# Fitting a minibinder to a Methylosinus head-to-tail stopper

How can a small protein cover greasy side chains without stranding the polar and charged groups beside them? That was the problem posed by the head-to-tail stopper of Methylosinus, whose site mixed all three across a helix, strands and loops. All structures and outcomes here came from computer modelling, and none was measured.

Target sequence: MFAVTTAASERATLDRVLALVGEPCRLERLLPSGETRSVDVQAAVRDYNAVEIGQSNGGLQAGFSKVIMSSTEIDAAGWPDLVTLATQTADDPRIPRRGDRFIVQGRARIVQAAWAAPRIGGELVRIEMTIK

Starting 78-residue binder: NSKNKIISITSRKKTYKGKNYLLAVDPVEDMPEGVYNVAIVDLDSSDPPMQMQTIRADSEEEALKLGEKIGKEFIDSR

This is the structural model for those sequences.
């Protein structure tokens, strides 16, 4: 049986592509303790176009942007809180949530929605989000 | 440990129907039949797709040829 790819291989390629077409950003979350936890990430950030906005049924607006990043920096930092990340629910705290902050080019943006691309071998590799 | 090697990803800027895209190819390690990850990034659009897929190729040169076909299909689908 020949494996087509692995999570590690896909993540490495994604990170190398993000090095070429992405930019330095920072992801921040306010923890229940009142502490803010942040992680520096390399991410591709692009504005949504009018067609995508029109098709969103009000979920997207002009000035919103799409973000693509990998799990690499999040895992290396143990973001957001250094404890075991899996819960008994489907929620993975490593995936950004509505209300998290995303700083790009010195401007704090707010996460509206985020999701993981389908996992590879059960592993988180690619994260996408909408920021305003 | 491919993560520790100092190897840049092979990439090419390509133009098709007046639109620019980045084609990147990256071998998948330890695959006996030659397997590559291919990334296509539209360089001229504010609409982001970064599309990735895995292909079989006997060499990097063949991976680039197949990747260019994928890039053209990507541009045509938009």
């Amino acid at each position: 049986m020949f494996a087509v790819t692995t999570a590690a291989s896909e993540r490495a390629t994604l990170d190398r592509v993000l090095a070429l077409v992405g930019e330095p950003c920072r992801l921040e979350r306010l923890l229940p303790s009142g502490e803010t936890r942040s992680v520096d990430v390399q991410a591709a950030v692009r504005d949504y176009n009018a067609v995508e906005i029109g098709q969103s049924n009000g979920g997207l607006q002009a000035g919103f942007s799409k973000v693509i990043m990998s799990s690499t920096e999040i895992d290396a930092a143990g973001w957001p809180d250094l404890v075991t990340l899996a819960t008994q629910t489907a929620d993975d705290p490593r995936i950004p949530r509505r209300g998290d902050r995303f700083i790009v080019q010195g401007r704090a943006r707010i996460v509206q929605a985020a999701w993981a691309a389908p996992r590879i071998g059960g592993e988180l590799v690619r994260i996408e989000m909408t920021i305003k | 440990n491919s993560k520790n090697k100092i190897i840049s990803i092979t990439s090419r800027k390509k133009t098709y129907k007046g639109k620019n895209y980045l084609l990147a190819v990256d071998p998948v390690e330890d695959m006996p039949e030659g397997v590559y990850n291919v990334a296509i990034v539209d360089l001229d659009s504010s609409d982001p797709p970064m599309q990735m897929q895995t292909i079989r190729a006997d060499s990097e040169e063949e991976a680039l040829k197949l990747g260019e076909k994928i890039g053209k299909e990507f541009i045509d689908s938009r």

At the outset, binder I9, L22, V41, M50 and M52 lay against the target helix. Binder D26 and N37 hydrogen-bonded to target T13, and D26 formed a salt bridge with target R16. Each mutant was built on the best design so far and compared with it.

## 1. V41R

With V41R, the modelled interaction got much weaker. The valine had rested against target V21, and the mutant had no reliable placement. A long, charged side chain probably suited that hydrophobic spot poorly.

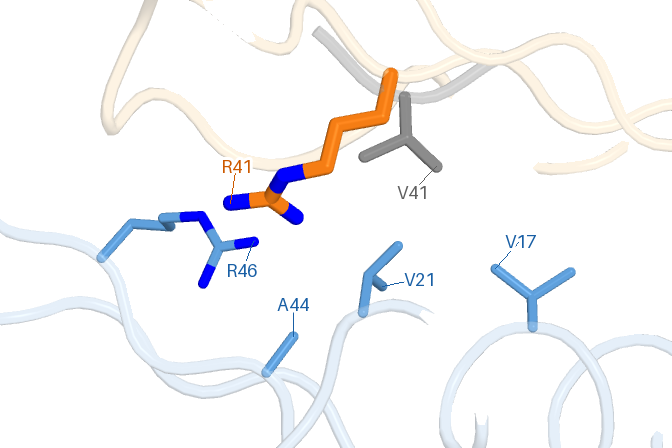
V41R overlaid on the earlier pose, with the old side chain gray, the new one orange, and target V17, V21, A44 and R46 blue. Dashes in these pictures mark polar contacts in a single prediction; the text counts only contacts that most of the models share.

## 2. I7Y, L22I, D26E

Combining I7Y, L22I and D26E weakened the modelled interaction sharply. Binder I7 had grazed target R16, L22 had covered target L20, and D26 had held target T13 and R16. No convincing complex emerged to show which edit did the harm.

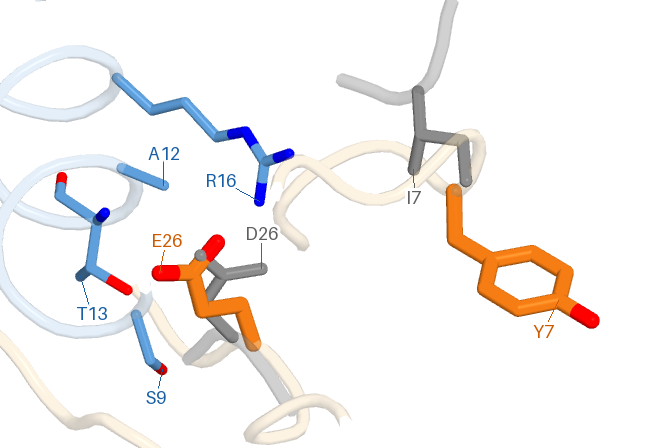
D26E and I7Y overlaid on the earlier pose, near target S9, A12, T13 and R16.

## 3. I7Q

I7Q left the modelled interaction about the same and was not kept. Glutamine, like isoleucine, only brushed target R16, suggesting that this loop position lay at the margin of the interface.

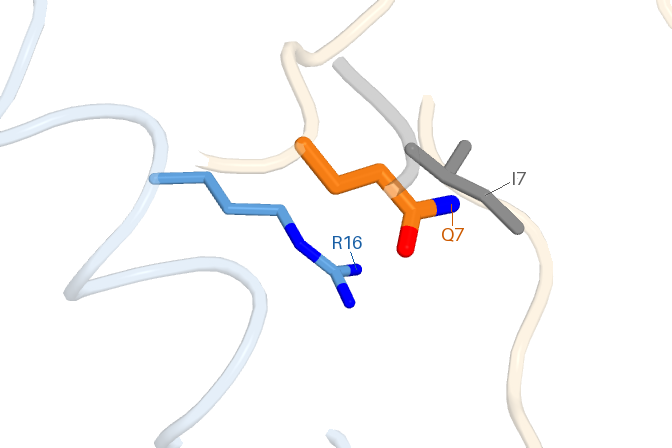
I7Q beside target R16.

## 4. I7V, L22K, V28R

The mutant carrying I7V, L22K and V28R had a far weaker modelled interaction. Yet V7 now leaned on target R16, K22 still met target L20, and R28 hydrogen-bonded to target S9, while binder N37 lost its bond there. Placing a charge against leucine may have been costly, but the contacts did not settle the cause.

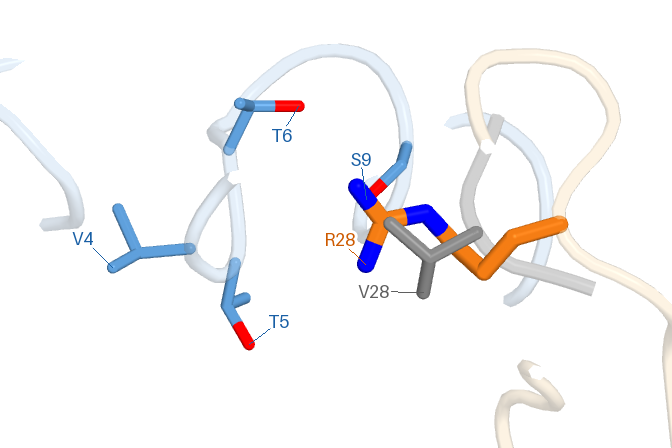
V28R with target V4, T5, T6 and S9.

## 5. I9M, V35T, Q53V

Together, I9M, V35T and Q53V made the modelled interaction stronger, and all were carried forward. M9 kept target R16 and L20 and also reached V17, whereas T35 made no lasting contact. On strand 4, V53 met target F2, which glutamine had not engaged, and binder I55 and R56 settled against target F2 and A3. Broader hydrophobic burial plausibly helped, though no edit could be credited individually.

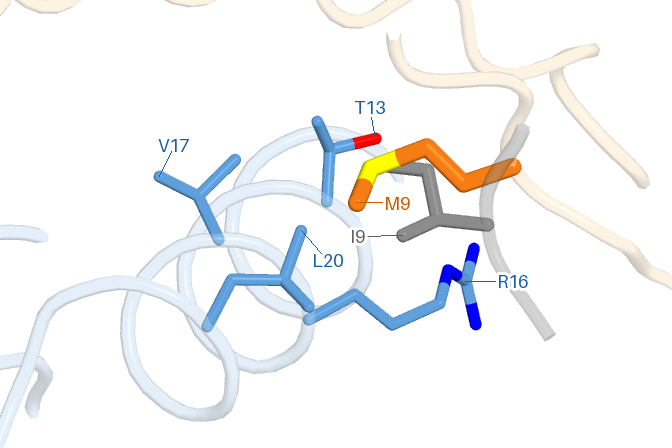
I9M with target T13, R16, V17 and L20.

## 6. A24H, N37G, I55L

After A24H, N37G and I55L, the modelled interaction was much weaker, and the binder's position became uncertain. Glycine removed the amide that had bonded to target T13 and the S9 backbone. Histidine added bulk near target V17, and leucine reshaped a side chain touching target F2. Any of these could have contributed.

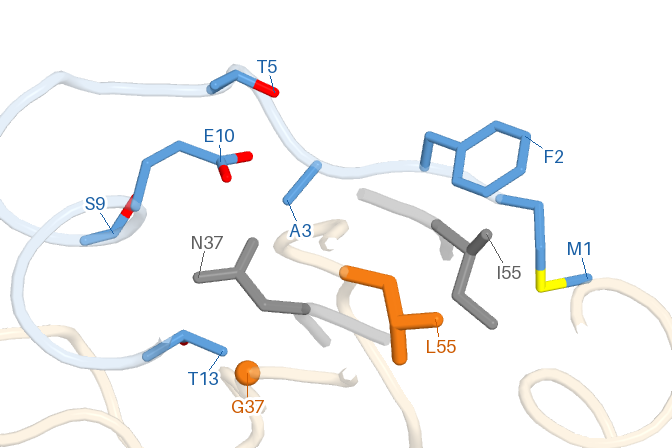
N37G and I55L with target residues including F2, S9 and T13.

## 7. T54Y

T54Y alone greatly weakened the modelled interaction. Threonine had nestled against target A3 and T5, its backbone hydrogen-bonded to that of A3. The mutant could not be placed reliably, perhaps because an aromatic ring did not fit beside such closely paired chains.

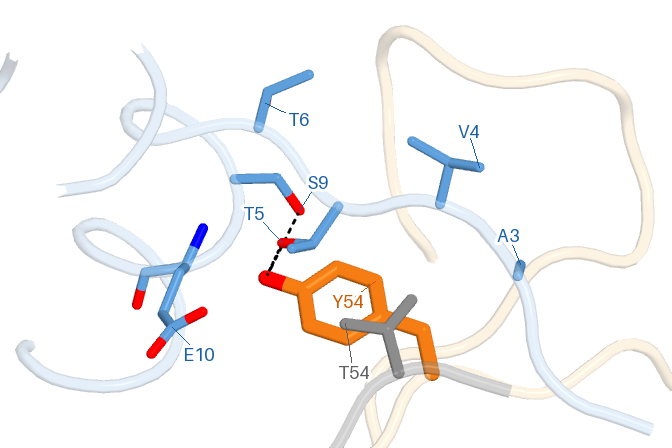
T54Y with target A3, V4, T5, T6, S9 and E10.

## 8. M31F

The modelled interaction hardly changed with M31F, so methionine stayed. It had skimmed target V4 and T6, while phenylalanine lay against T5 and T6. Elsewhere, binder D47 lost contact with target Y48. Closer local packing brought no net predicted gain.

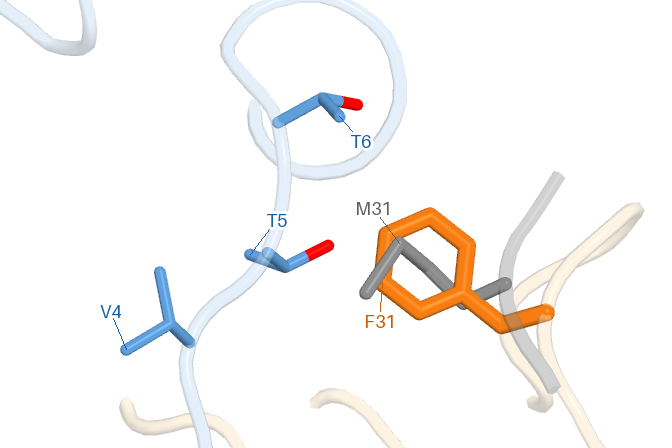
M31F with target V4, T5 and T6.

## 9. D26Q, D47N, T54L

D26Q, D47N and T54L gave a far weaker modelled interaction, with no trustworthy arrangement of the chains. D47N removed a negative charge near target E52, seemingly a relief. However, D26Q removed the charge paired with target R16, and T54L enlarged the side chain beside target A3 and T5. Either might have outweighed that relief.

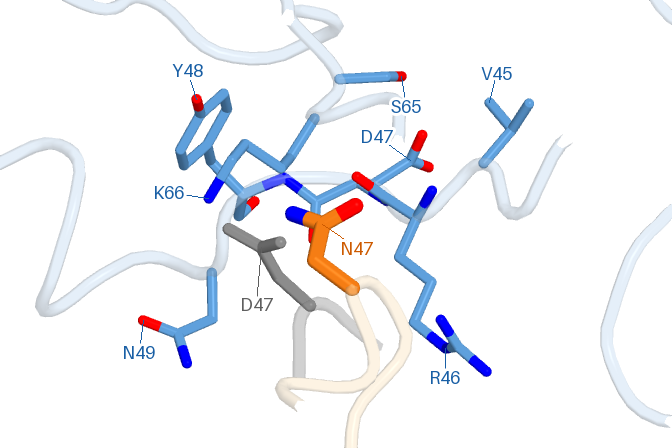
Binder D47N overlaid on the earlier pose, near target R46, Y48, N49 and K66.

## 10. M9L, D26E, V53A

With M9L, D26E and V53A, the modelled interaction got weaker. The contacts offered no clear explanation: L9 retained target R16, V17 and L20, E26 retained the hydrogen bond and salt bridge, and A53 still touched target F2. Keeping the same partners did not guarantee an equally good fit.

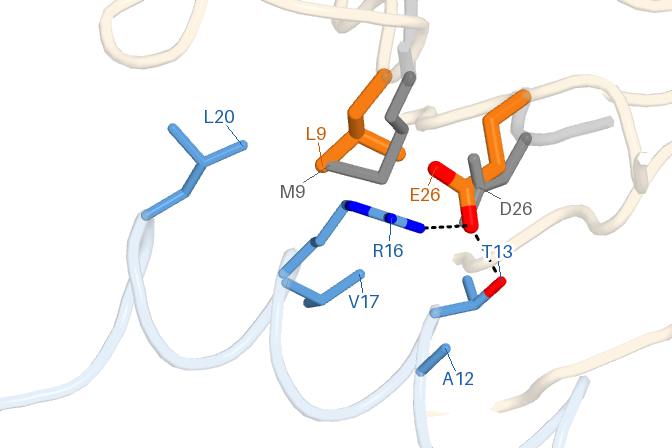
D26E and M9L with target T13, R16, V17 and L20.

## 11. N37D, M50L, V53T

The modelled interaction weakened steeply with N37D, M50L and V53T, and no dependable complex was predicted. An acid replaced the amide facing target S9 and T13, a branched chain replaced methionine against target L14 and V17, and a hydroxyl appeared at the position facing target F2. Their effects could not be separated.

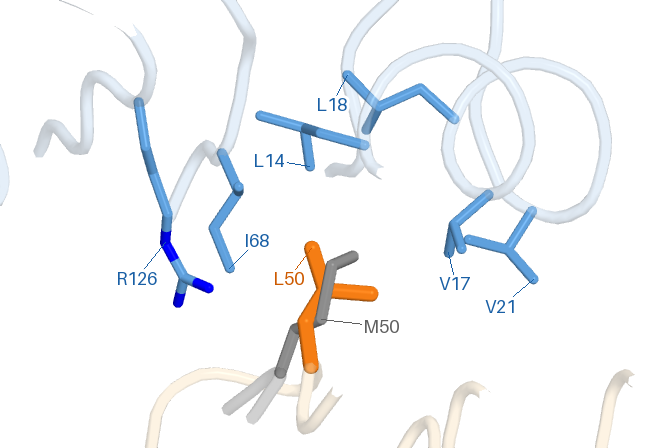
M50L with target L14, V17, I68 and R126.

## 12. M50I

M50I strengthened the modelled interaction and joined the best design so far. Isoleucine preserved the contact with target V17 and the backbone hydrogen bond to target R126, while trading target L14 for I68. Binder P49 also reached I68 as the adjoining loop's contacts shifted. Isoleucine branches next to the backbone, a shape that favors strands and may have helped here.

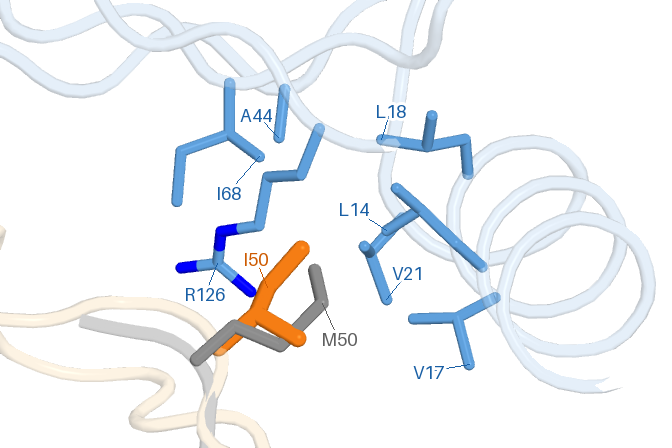
M50I with target L14, V17, I68 and R126.

## 13. M9D, I50T, I55L

Introducing M9D, I50T and I55L made the modelled interaction much weaker and left the docking unresolved. Binder M9 had covered target R16, V17 and L20, I50 had met target V17 and I68, and I55 had touched target M1 and F2. Added polarity against largely hydrophobic surfaces was a plausible cause, though I55L could also have mattered.

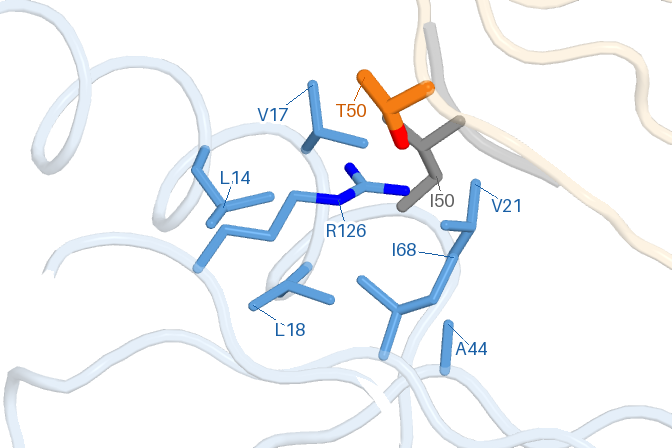
I50T with target L14, V17, I68 and R126.

## 14. D26R, D42W, I55N

A far weaker modelled interaction followed D26R, D42W and I55N, without a credible binding geometry. Reversing the charge opposite target R16 probably turned attraction into repulsion. The mutant also added bulk where binder D42 had made a backbone hydrogen bond with target R46, and polarity beside target M1 and F2.

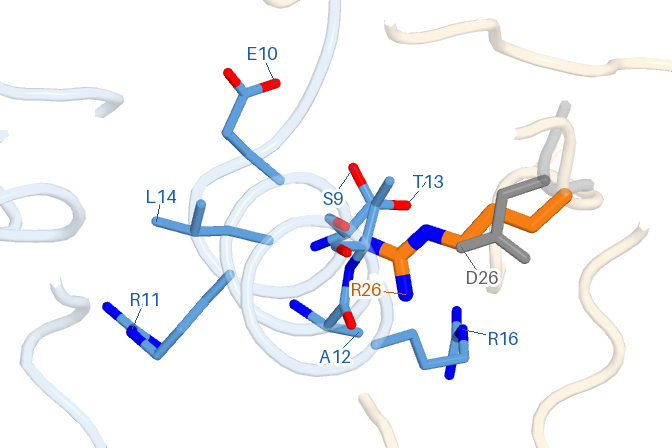
D26R overlaid on the earlier pose, with target residues including S9, T13 and R16.

## 15. D44V

With D44V, the modelled interaction got stronger, and the edit was retained. Aspartate had only grazed target R46, whereas V44 made a backbone hydrogen bond to it. Binder S46 did likewise, giving up its bonds to target E52. Since valine's side chain cannot hydrogen-bond, the benefit may have come from repositioning the loop.

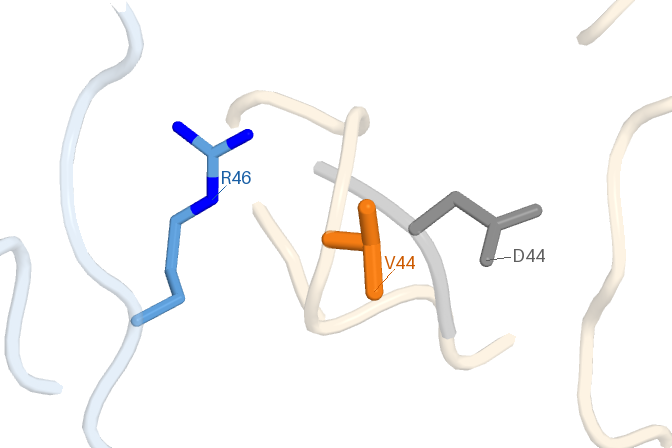
D44V beside target R46.

## 16. L22V, D26A, P48N

L22V, D26A and P48N left the modelled interaction much weaker. The shorter V22 scarcely reached target L20, and A26 lost both the hydrogen bond to target T13 and the salt bridge to R16. N48 gained a bond to target R126, but binder V44 lost its bond to target R46, and binder D47 its salt bridge to target K66. The losses apparently dominated.

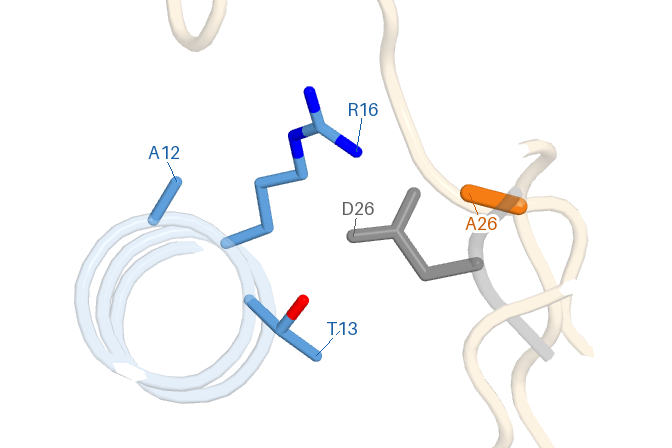
D26A with target A12, T13 and R16.

## 17. T54I

T54I made the modelled interaction far weaker. Isoleucine maintained the backbone pairing with target A3 and the packing on A3 and T5, but hydrogen bonds elsewhere to target S9, T13 and R46 disappeared. As with tyrosine and leucine, a larger, more hydrophobic residue here may have disturbed how the binder sat.

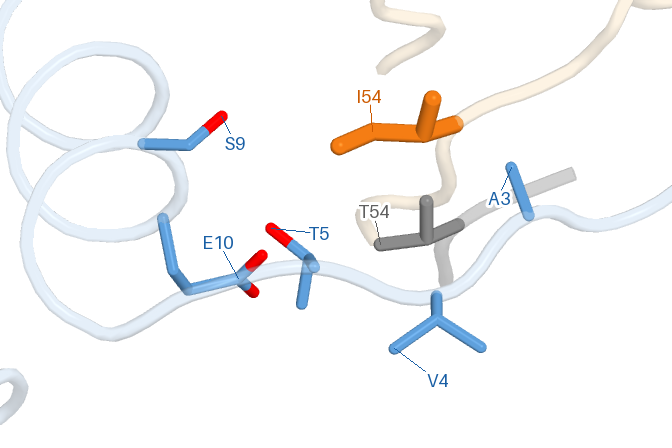
T54I with target A3, V4, T5, S9 and E10.

## What the predictions favored

The best design overall came from mutant 15 and carried I9M, V35T, D44V, M50I and Q53V. Its modelled interaction was far stronger than the starting binder's, and its interface was predicted with confidence.

Final sequence: NSKNKIISMTSRKKTYKGKNYLLAVDPVEDMPEGTYNVAIVDLVSSDPPIQMVTIRADSEEEALKLGEKIGKEFIDSR

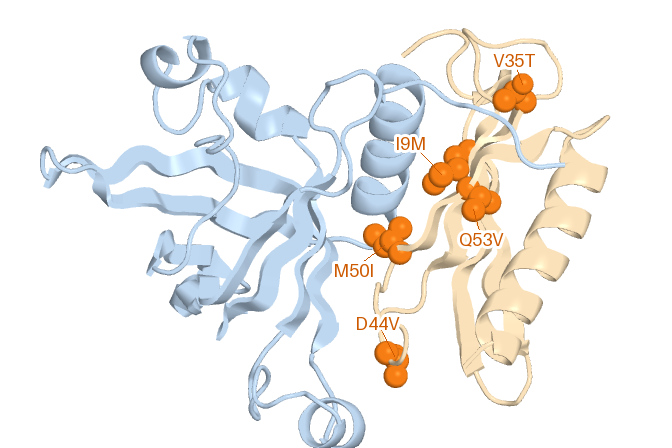
The final complex, with the target pale blue, the binder pale orange, and side chains differing from the start as orange spheres.

Along the target helix, the predictions favored hydrophobic side chains: binder M9 against target R16 and V17, L22 against L20, V41 against V21, and M52 against L14. Isoleucine at binder position 50 spanned target V17 and I68. Among these, a short acid at 26 paired with target T13 and R16, and an amide at 37 bonded to target S9 and T13, although neither position was edited alone.

At the flanks, the favored design relied on backbone hydrogen bonds. Binder T54 and R56 paired with target A3 and M1, with hydrophobic V53 covering target F2, while the loop bearing V44 and S46 engaged target R46.

The clearest things to avoid were arginine at binder position 41 and bulkier replacements for threonine at 54. Combined edits also argued, less directly, against altering D26 or N37 and against polar residues at 9, 22 or 50. Overall, the predictions favored a binder that covered the target's hydrophobic patches, met the helix's polar groups with short partners, and left room for the backbones to pair.